The target was a DUF218 domain-containing protein from the Patescibacteria group.

Target sequence: MGNTAAIILGHAIVGNDFSKRQRKRLDRALRLWQENKVEFLITTSGYGRLFNRSTHALGDRMKEYLISRGVPQDKVLNEKRSRNTKENAFFSLPLVMDQNVTEVFLVTSYPHSLRAEKIFRAIYPKNIMIHTVVSDVWTGLWTPWDLFWELMGWLKLGITSLRNRF

Starting nanobody, numbered sequentially along the chain: QVQLQESGGGLVQPGGSLRLSCTASESLSDNMFIGWYRQISGKERELVARILRKFPLTDYSDSVKGRFTITRDNTKNTVYLQMNSLKRGDTAVYYCNAFGWRGSSRVNIWGQGTQVTVSS

Modelled complex:
Amino acid sequence: MGNTAAIILGHAIVGNDFSKRQRKRLDRALRLWQENKVEFLITTSGYGRLFNRSTHALGDRMKEYLISRGVPQDKVLNEKRSRNTKENAFFSLPLVMDQNVTEVFLVTSYPHSLRAEKIFRAIYPKNIMIHTVVSDVWTGLWTPWDLFWELMGWLKLGITSLRNRF
Amino acid sequence: QVQLQESGGGLVQPGGSLRLSCTASESLSDNMFIGWYRQISGKERELVARILRKFPLTDYSDSVKGRFTITRDNTKNTVYLQMNSLKRGDTAVYYCNAFGWRGSSRVNIWGQGTQVTVSS
């Protein structure tokens, strides 16, 4: 009988705005909130550090956006320390536990959703249900950059599994 | 009733090193954080370092990054805190903590604490 949260995986800020992908993730999570599917929204710092020189700013900007769209401030939890997806899972887990959350919706984009789900399942306790939610708006074909980052993420995951049991 | 036992505290000069150990009386779940908090006299307990039992993912407070290293030995149910380049401001009681889920139950377990004093 626990609470439900959406965890919004970070992507990027471009100039003074969210990347298109980041905004789609935020709007999808906002819809979960508006439909009463989640009780908390958890914002995370992004990966793709080549584009996000200050990861603290991404999480803060996401929280401001959600509050400006009507989410109460105390329902938006901001995780600021992550630099990659593994850290998103690691640093969000105390927030999830503190709020007695037993069900999470991972809000991300395809194809990252496949790797993100595997990472969160490995780190999160089994009694917390994880649903992966892909942004509603289809973004077209993957760019070579998207493929590069997913490949590097899967390679890192494989190497980590061999050395450190994930 | 899991118990956490700390050891390794003591008196050390500034710039010195200490290694704290924390041993759990039984195996902890893979999804639990285990680590160290400290209480500086007159202040609230604050996080020093913690690690997830299953993964070498670590969380350090900014005040100790680069100086302290947390490691674990799951076969001995033990975590270690290597404290290097100690400063007078590191003087505190250091508590081992285990926090997370054990089966379907949330747990938050504290050790008795060990005094670390940095003094010339």

All structures and binding outcomes here were computed, not measured.

## Mutant 1: Pro56

Changing the binder's Pro56 to Ile was expected to hurt binding. This CDR2 proline had rested against target Asn164, and the mutant could not be placed reliably on the target. Proline restricts the backbone, so its ring may have helped shape the loop.

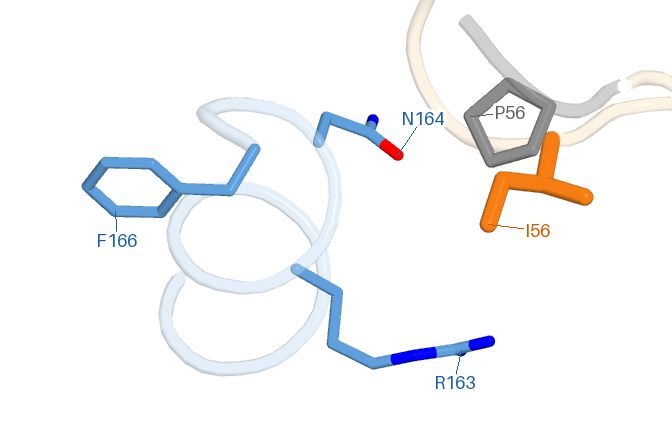
Pro56 to Ile near target Arg163, Asn164 and Phe166, with the old side chain gray, the new one orange and target residues blue. Throughout, dashed lines are the polar contacts of just the one model drawn; the text goes by what most predictions agree on, which may be fewer bonds.

## Mutant 2: Gly100 and Arg106

Gly100 to Ile with Arg106 to Leu, both in CDR3, came out behind the starting design in the prediction. Gly100 had only grazed target Met97, while Arg106 had hydrogen-bonded to that residue's backbone. No dependable binding arrangement emerged. A leucine side chain cannot make that bond, and isoleucine may have crowded the loop, but the two effects could not be separated.

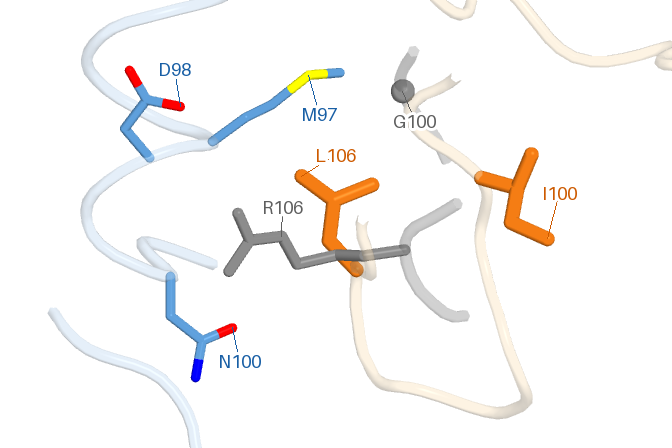
Gly100 to Ile and Arg106 to Leu, with target Met97, Asp98 and Asn100.

## Mutant 3: Phe55

Phe55 to Asp in CDR2 left the prediction about level, and the change was not kept. The ring had packed against target Ala122, Ile123 and Phe166, whereas the aspartate merely brushed target Lys86. Binder Arg50 also ended up near the like-charged target Arg81. These contacts did not explain why losing the hydrophobic packing cost so little.

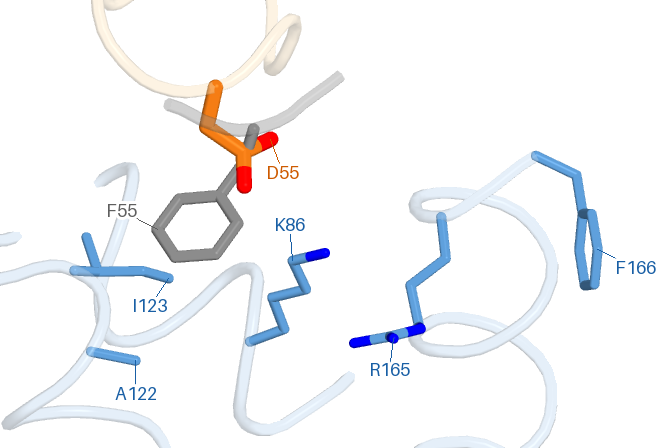
Phe55 to Asp among target Lys86, Ala122, Ile123 and Phe166.

## Mutant 4: Phe55 and Leu57

The predicted effect of Phe55 to Gly together with Leu57 to Pro was negative. Besides removing the ring, this CDR2 pair replaced a leucine that had lain against target Lys86 and Phe90, and the mutant's position was uncertain. A flexible glycine and a rigid proline so close together could have reshaped the loop, though neither could be blamed individually.

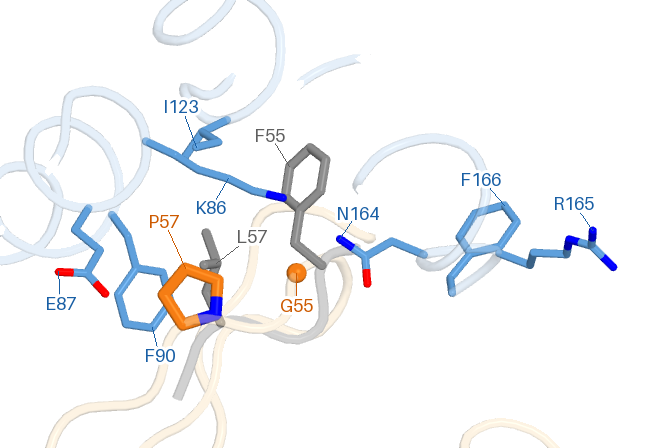
Phe55 to Gly and Leu57 to Pro near target Lys86, Phe90, Ile123 and Phe166.

## Mutant 5: Phe55

The binder's Phe55 to Leu was predicted to destabilize the complex. No trustworthy model showed whether leucine took over the ring's contacts with target Ala122, Ile123 and Phe166. Because aspartate had been tolerated here and the more conservative leucine was not, a simple need for a hydrophobic side chain did not account for the result.

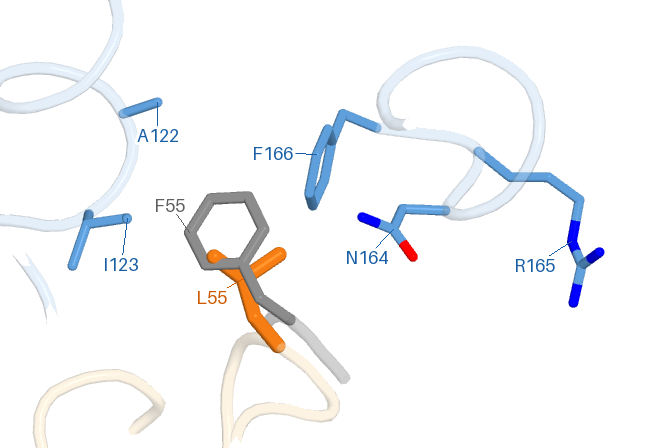
Phe55 to Leu beside target Ala122, Ile123 and Phe166.

## Mutant 6: Phe99

With Phe99 to Tyr in CDR3, the binder came out far ahead in the prediction, and this became the best design so far. Phenylalanine had simply packed against target Met97. Tyrosine kept that contact and added hydrogen bonds to both the backbone and the side chain of target Asp98.

The change added only a hydroxyl, which probably paid off because the ring already sat within reach of polar partners, including a carboxylate well suited to accept its hydrogen. In the binder's framework, Tyr60 lost a backbone hydrogen bond to target Arg81, and Lys65 no longer sat close to that arginine's like charge. Tyr99 was carried forward.

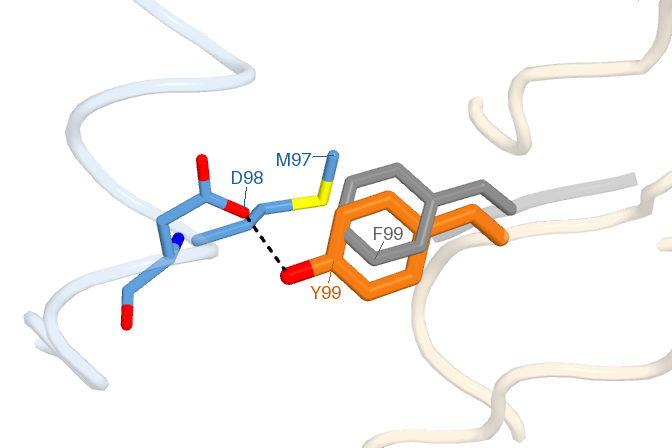
Phe99 to Tyr with target Met97 and Asp98.

## Mutant 7: Asp59

Asp59 to Ala, made in CDR2 of the Tyr99 design, had a large negative predicted effect. The aspartate had formed a salt bridge with target Arg81 while lying against target Phe90 and Phe91. With alanine, the binder found no convincing position. A methyl group offers neither the charge nor the reach, which suggested that the salt bridge and its surrounding packing anchored this side of the interface.

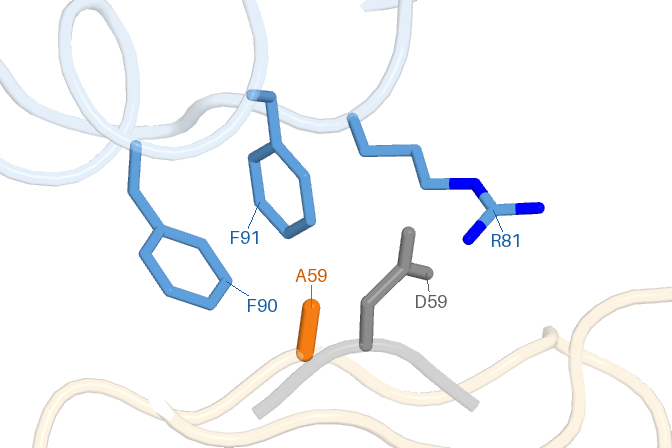
Asp59 to Ala with target Arg81, Phe90 and Phe91.

## Mutant 8: Gly103

Gly103 to Arg in CDR3 was expected neither to help nor to hurt, and it was not retained. Both residues made only glancing contact with target Asn127, so the long, charged side chain apparently found no partner. Binder Pro56 regained its packing against target Asn164, and binder Tyr60 its backbone bond to target Arg81, without a net benefit.

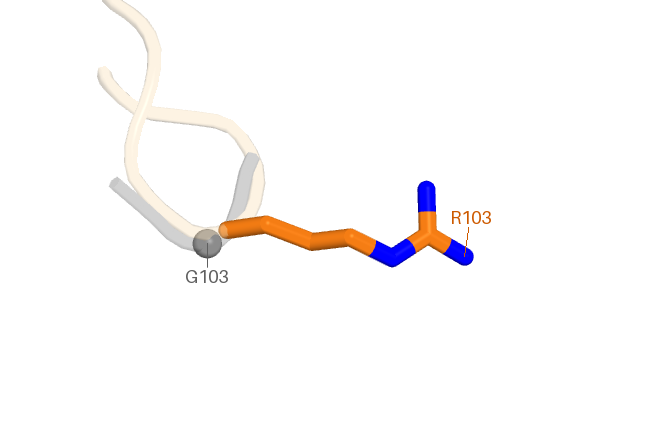
Gly103 to Arg, with no target residue close enough to be drawn.

## Mutant 9: Arg50 and Pro56

Combining Arg50 to Phe with Pro56 to Ile in CDR2 was predicted to destabilize the complex severely. Arg50 had packed against target Pro94, although close to the positive charge of target Arg81, and Pro56 had skimmed target Phe166. The mutant gave no reliable complex, so any relief of charge repulsion was apparently outweighed. Ile56 had already been unfavorable alone, leaving the part played by Phe50 unclear.

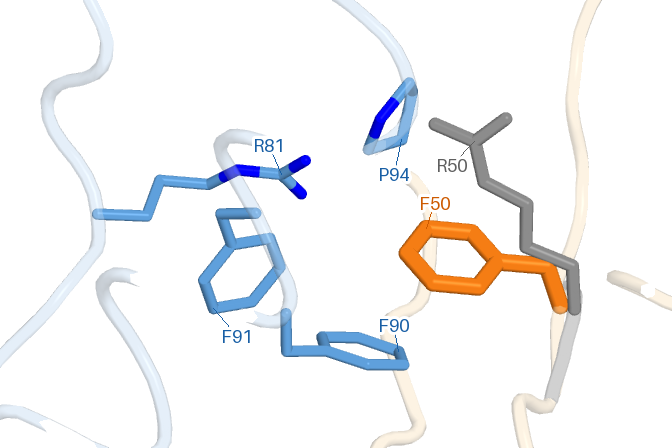
Arg50 to Phe, laid onto the earlier design's pose, with target Arg81, Phe90, Phe91 and Pro94.

## Mutant 10: Asn31

Asn31 to Leu in CDR1 came out far behind the best design so far in the prediction. The asparagine had hydrogen-bonded to the backbone of target Ala122 and Ile123 and leaned on target Pro125. The leucine mutant could not be positioned with confidence. Leucine is similar in size but has no amide, which pointed to the hydrogen bonds as the important feature.

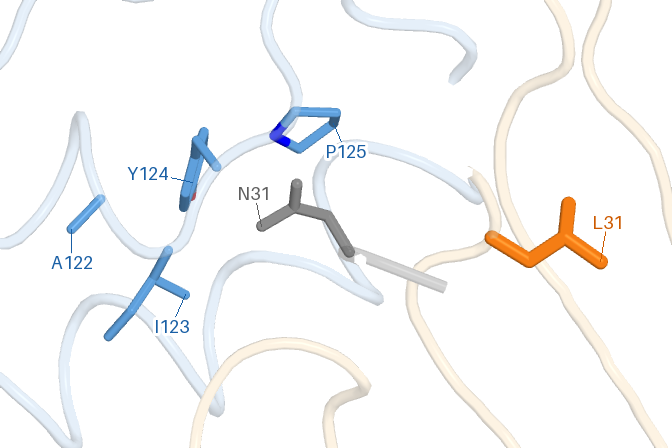
Asn31 to Leu, laid onto the earlier design's pose, beside target Ala122, Ile123, Tyr124 and Pro125.

## Mutant 11: Leu57 and Asp59

Together, Leu57 to His and Asp59 to Tyr were expected to hurt binding greatly. These CDR2 changes put a more polar ring where leucine had met target Lys86 and Phe90, and a bulky neutral one where aspartate had paired with target Arg81. Their new contacts could not be established. Loss of the salt bridge would fit the Ala59 result, but the histidine may also have contributed.

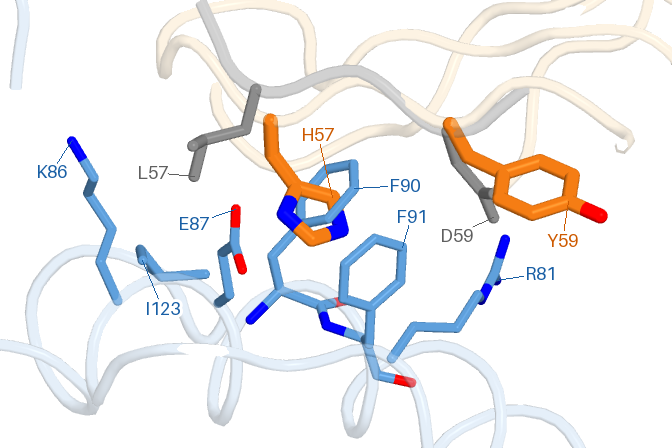
Leu57 to His and Asp59 to Tyr, laid onto the earlier design's pose, with target Arg81, Lys86, Phe90 and Phe91.

## Mutant 12: Leu57

For the binder's Leu57 to Arg alone, the predicted effect was strongly negative. Leucine had offered a compact nonpolar surface to target Lys86 and Phe90, and no clear binding mode remained without it. Arginine probably suited that surface poorly, while bringing positive charge toward target Lys86 and Arg81.

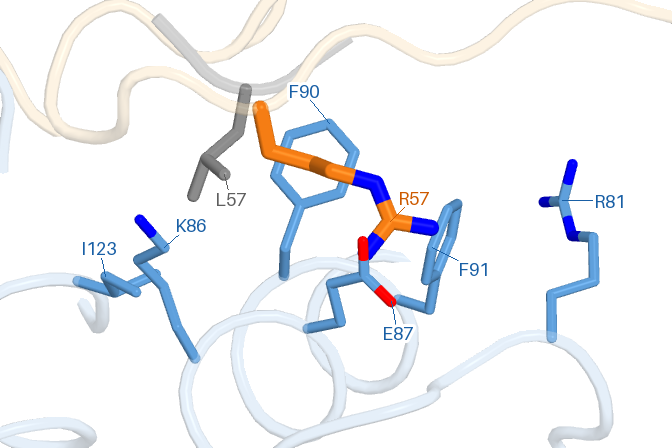
Leu57 to Arg, laid onto the earlier design's pose, near target Arg81, Lys86, Glu87 and Phe90.

## Mutant 13: Trp101

Trp101 to Phe in CDR3 was predicted to stabilize the complex, and it joined Tyr99 in the best design so far. Tryptophan had packed against target Met97, Pro125 and Asn127. Phenylalanine preserved those contacts and also reached target Ile128. The smaller ring may have settled more closely between the target's helix and the neighboring loop.

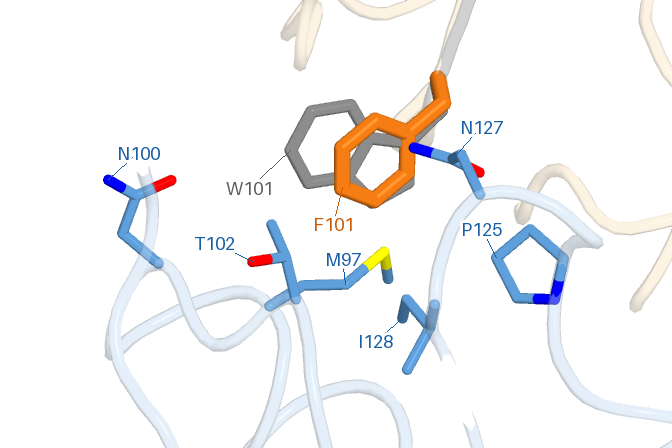
Trp101 to Phe among target Met97, Pro125, Asn127 and Ile128.

## Mutant 14: Arg106

The binder's Arg106 to Tyr came out behind the Phe101 design in the prediction. Arginine had lain along target Met97 and hydrogen-bonded to the backbone of both Met97 and Asp98. Tyrosine held no lasting contact with the target, and binder Asn31 lost its packing against target Tyr124. A rigid ring seemed unable to present its polar group where the flexible arginine had.

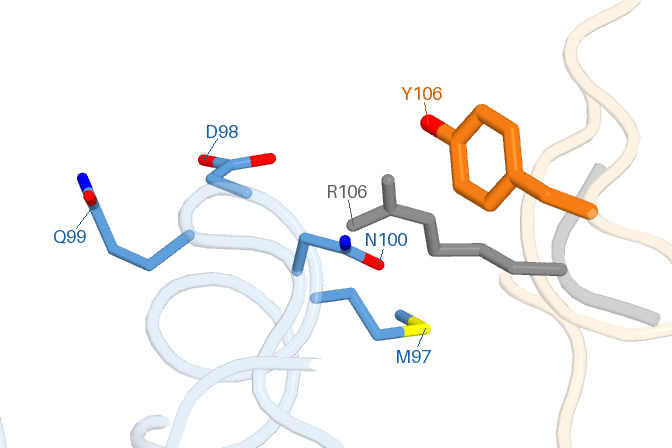
Arg106 to Tyr near target Met97, Asp98, Gln99 and Asn100.

## Mutant 15: Asn31 and Ser104

Asn31 to Phe in CDR1, paired with Ser104 to Thr in CDR3, was expected to hurt. Phenylalanine made no consistent contact, giving up the asparagine's bonds to the backbone of target Ala122 and Ile123 and its packing with Tyr124 and Pro125. Threonine, like serine, only grazed target Asn127.

New packing of binder Met32 against target Pro125, and of binder Pro56 against target Asn164, did not compensate. Given the Leu31 result, the missing amide was the likelier cause, although neither change was tried alone.

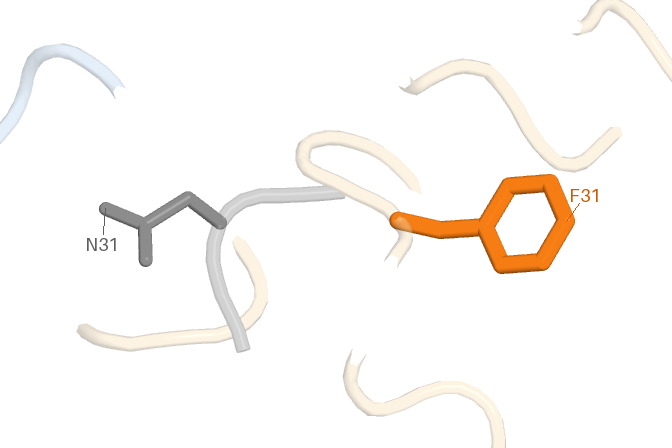
Asn31 to Phe, with the old binder laid onto the new pose and no target residue close enough to be drawn.

## Mutant 16: Phe33 and Arg106

The predicted effect of Phe33 to Leu in CDR1 with Arg106 to Gln in CDR3 was positive, and both were carried into the best design so far. Leucine covered the same helical patch as phenylalanine, made of target Phe90, Leu93, Pro94 and Met97, and binder Leu52 gained contact with target Ile123. Glutamine kept the packing and backbone hydrogen bond at target Met97 but lost the bond to Asp98.

The smaller leucine may have let the surfaces fit more closely, while glutamine remained a flexible hydrogen-bond donor. The gain could be credited only to the pair.

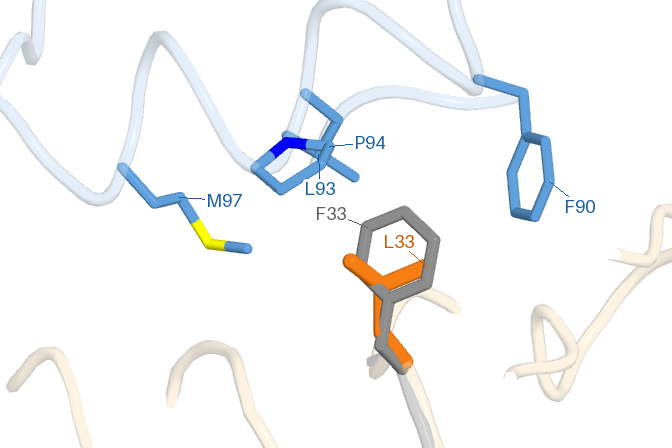
Phe33 to Leu, with the old binder laid onto the new pose, against target Phe90, Leu93, Pro94 and Met97.

## Mutant 17: Thr58 and Tyr99

Thr58 to Tyr in CDR2 with Tyr99 to Trp in CDR3 came out about even with the best design so far in the prediction, and neither was adopted. Binder position 58 stayed at the fringe of target Phe90 and Phe91. Tryptophan gave up the tyrosine's hydrogen bonds to target Met97 and Asp98 and instead packed across Pro94, Met97 and Asp98. Broader packing may have offset the lost bonds, though an effect of binder Tyr58 could not be excluded.

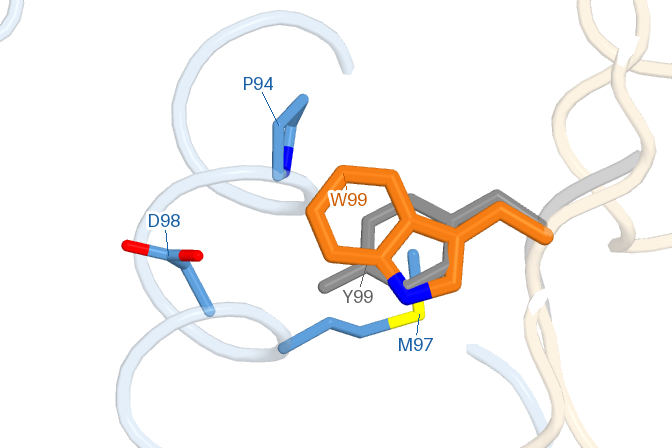
Tyr99 to Trp with target Pro94, Met97 and Asp98.

## Mutant 18: Ser104

Ser104 to Asn in CDR3 made no appreciable difference to predicted binding and was left out. Either side chain touched target Asn127 only lightly, as would suit a position at the edge of the interface. Binder Leu33 lost its contact with target Met97 at no evident cost.

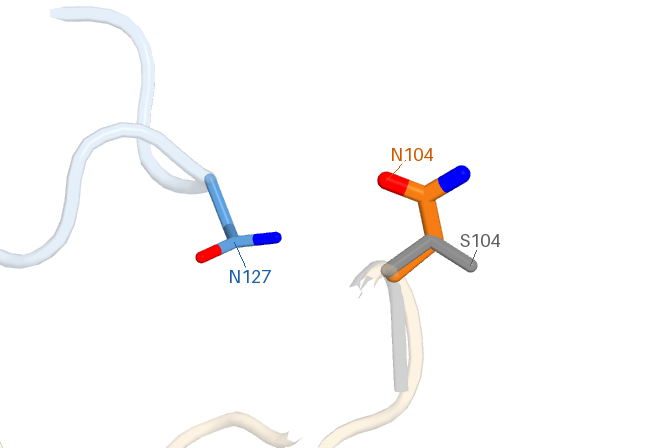
Ser104 to Asn beside target Asn127.

## The final design and the target's preferences

Mutant 16 was the best design overall and came out far ahead of the start in the prediction, with a confidently modelled interface. It carried Phe33 to Leu, Phe99 to Tyr, Trp101 to Phe and Arg106 to Gln.

Final sequence: QVQLQESGGGLVQPGGSLRLSCTASESLSDNMLIGWYRQISGKERELVARILRKFPLTDYSDSVKGRFTITRDNTKNTVYLQMNSLKRGDTAVYYCNAYGFRGSSQVNIWGQGTQVTVSS

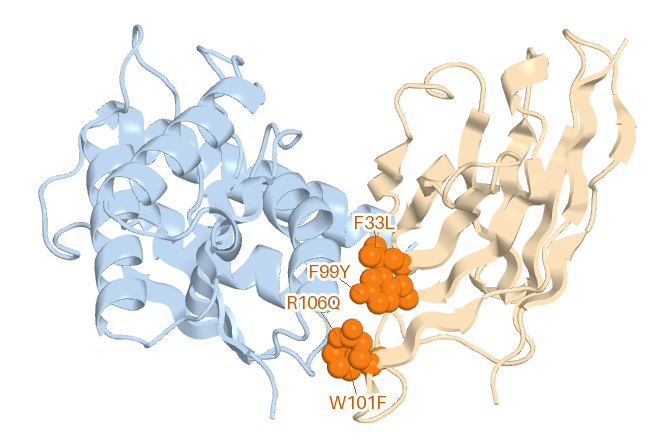
The whole final complex, with the target pale blue, the binder pale orange and the side chains that differ from the start as orange spheres.

The predictions favored moderately sized nonpolar side chains over the target's hydrophobic surface. Binder Leu33, Leu52 and Leu57 between them covered target Phe90, Leu93, Pro94, Met97 and Ile123. At binder position 101, phenylalanine was preferred to tryptophan beside target Pro125 and Ile128.

Around that surface, they favored well-placed polar groups on the binder: Asn31 for the backbone of target Ala122 and Ile123, Asp59 for target Arg81, and a flexible donor such as glutamine or arginine at 106 for the backbone of target Met97. Tyr99, which joined ring packing to hydrogen bonds with target Asp98, gave the largest predicted gain. Binder positions 58, 103 and 104 looked peripheral, and no mutant involving them brought an improvement.

The predictions argued against hydrophobic replacements for binder Asn31, removing the acid at 59, arginine at 57 and tyrosine at 106. They also counselled care within CDR2, where Phe55 tolerated aspartate but not leucine, and Pro56 was preferred to isoleucine despite its limited contact with the target.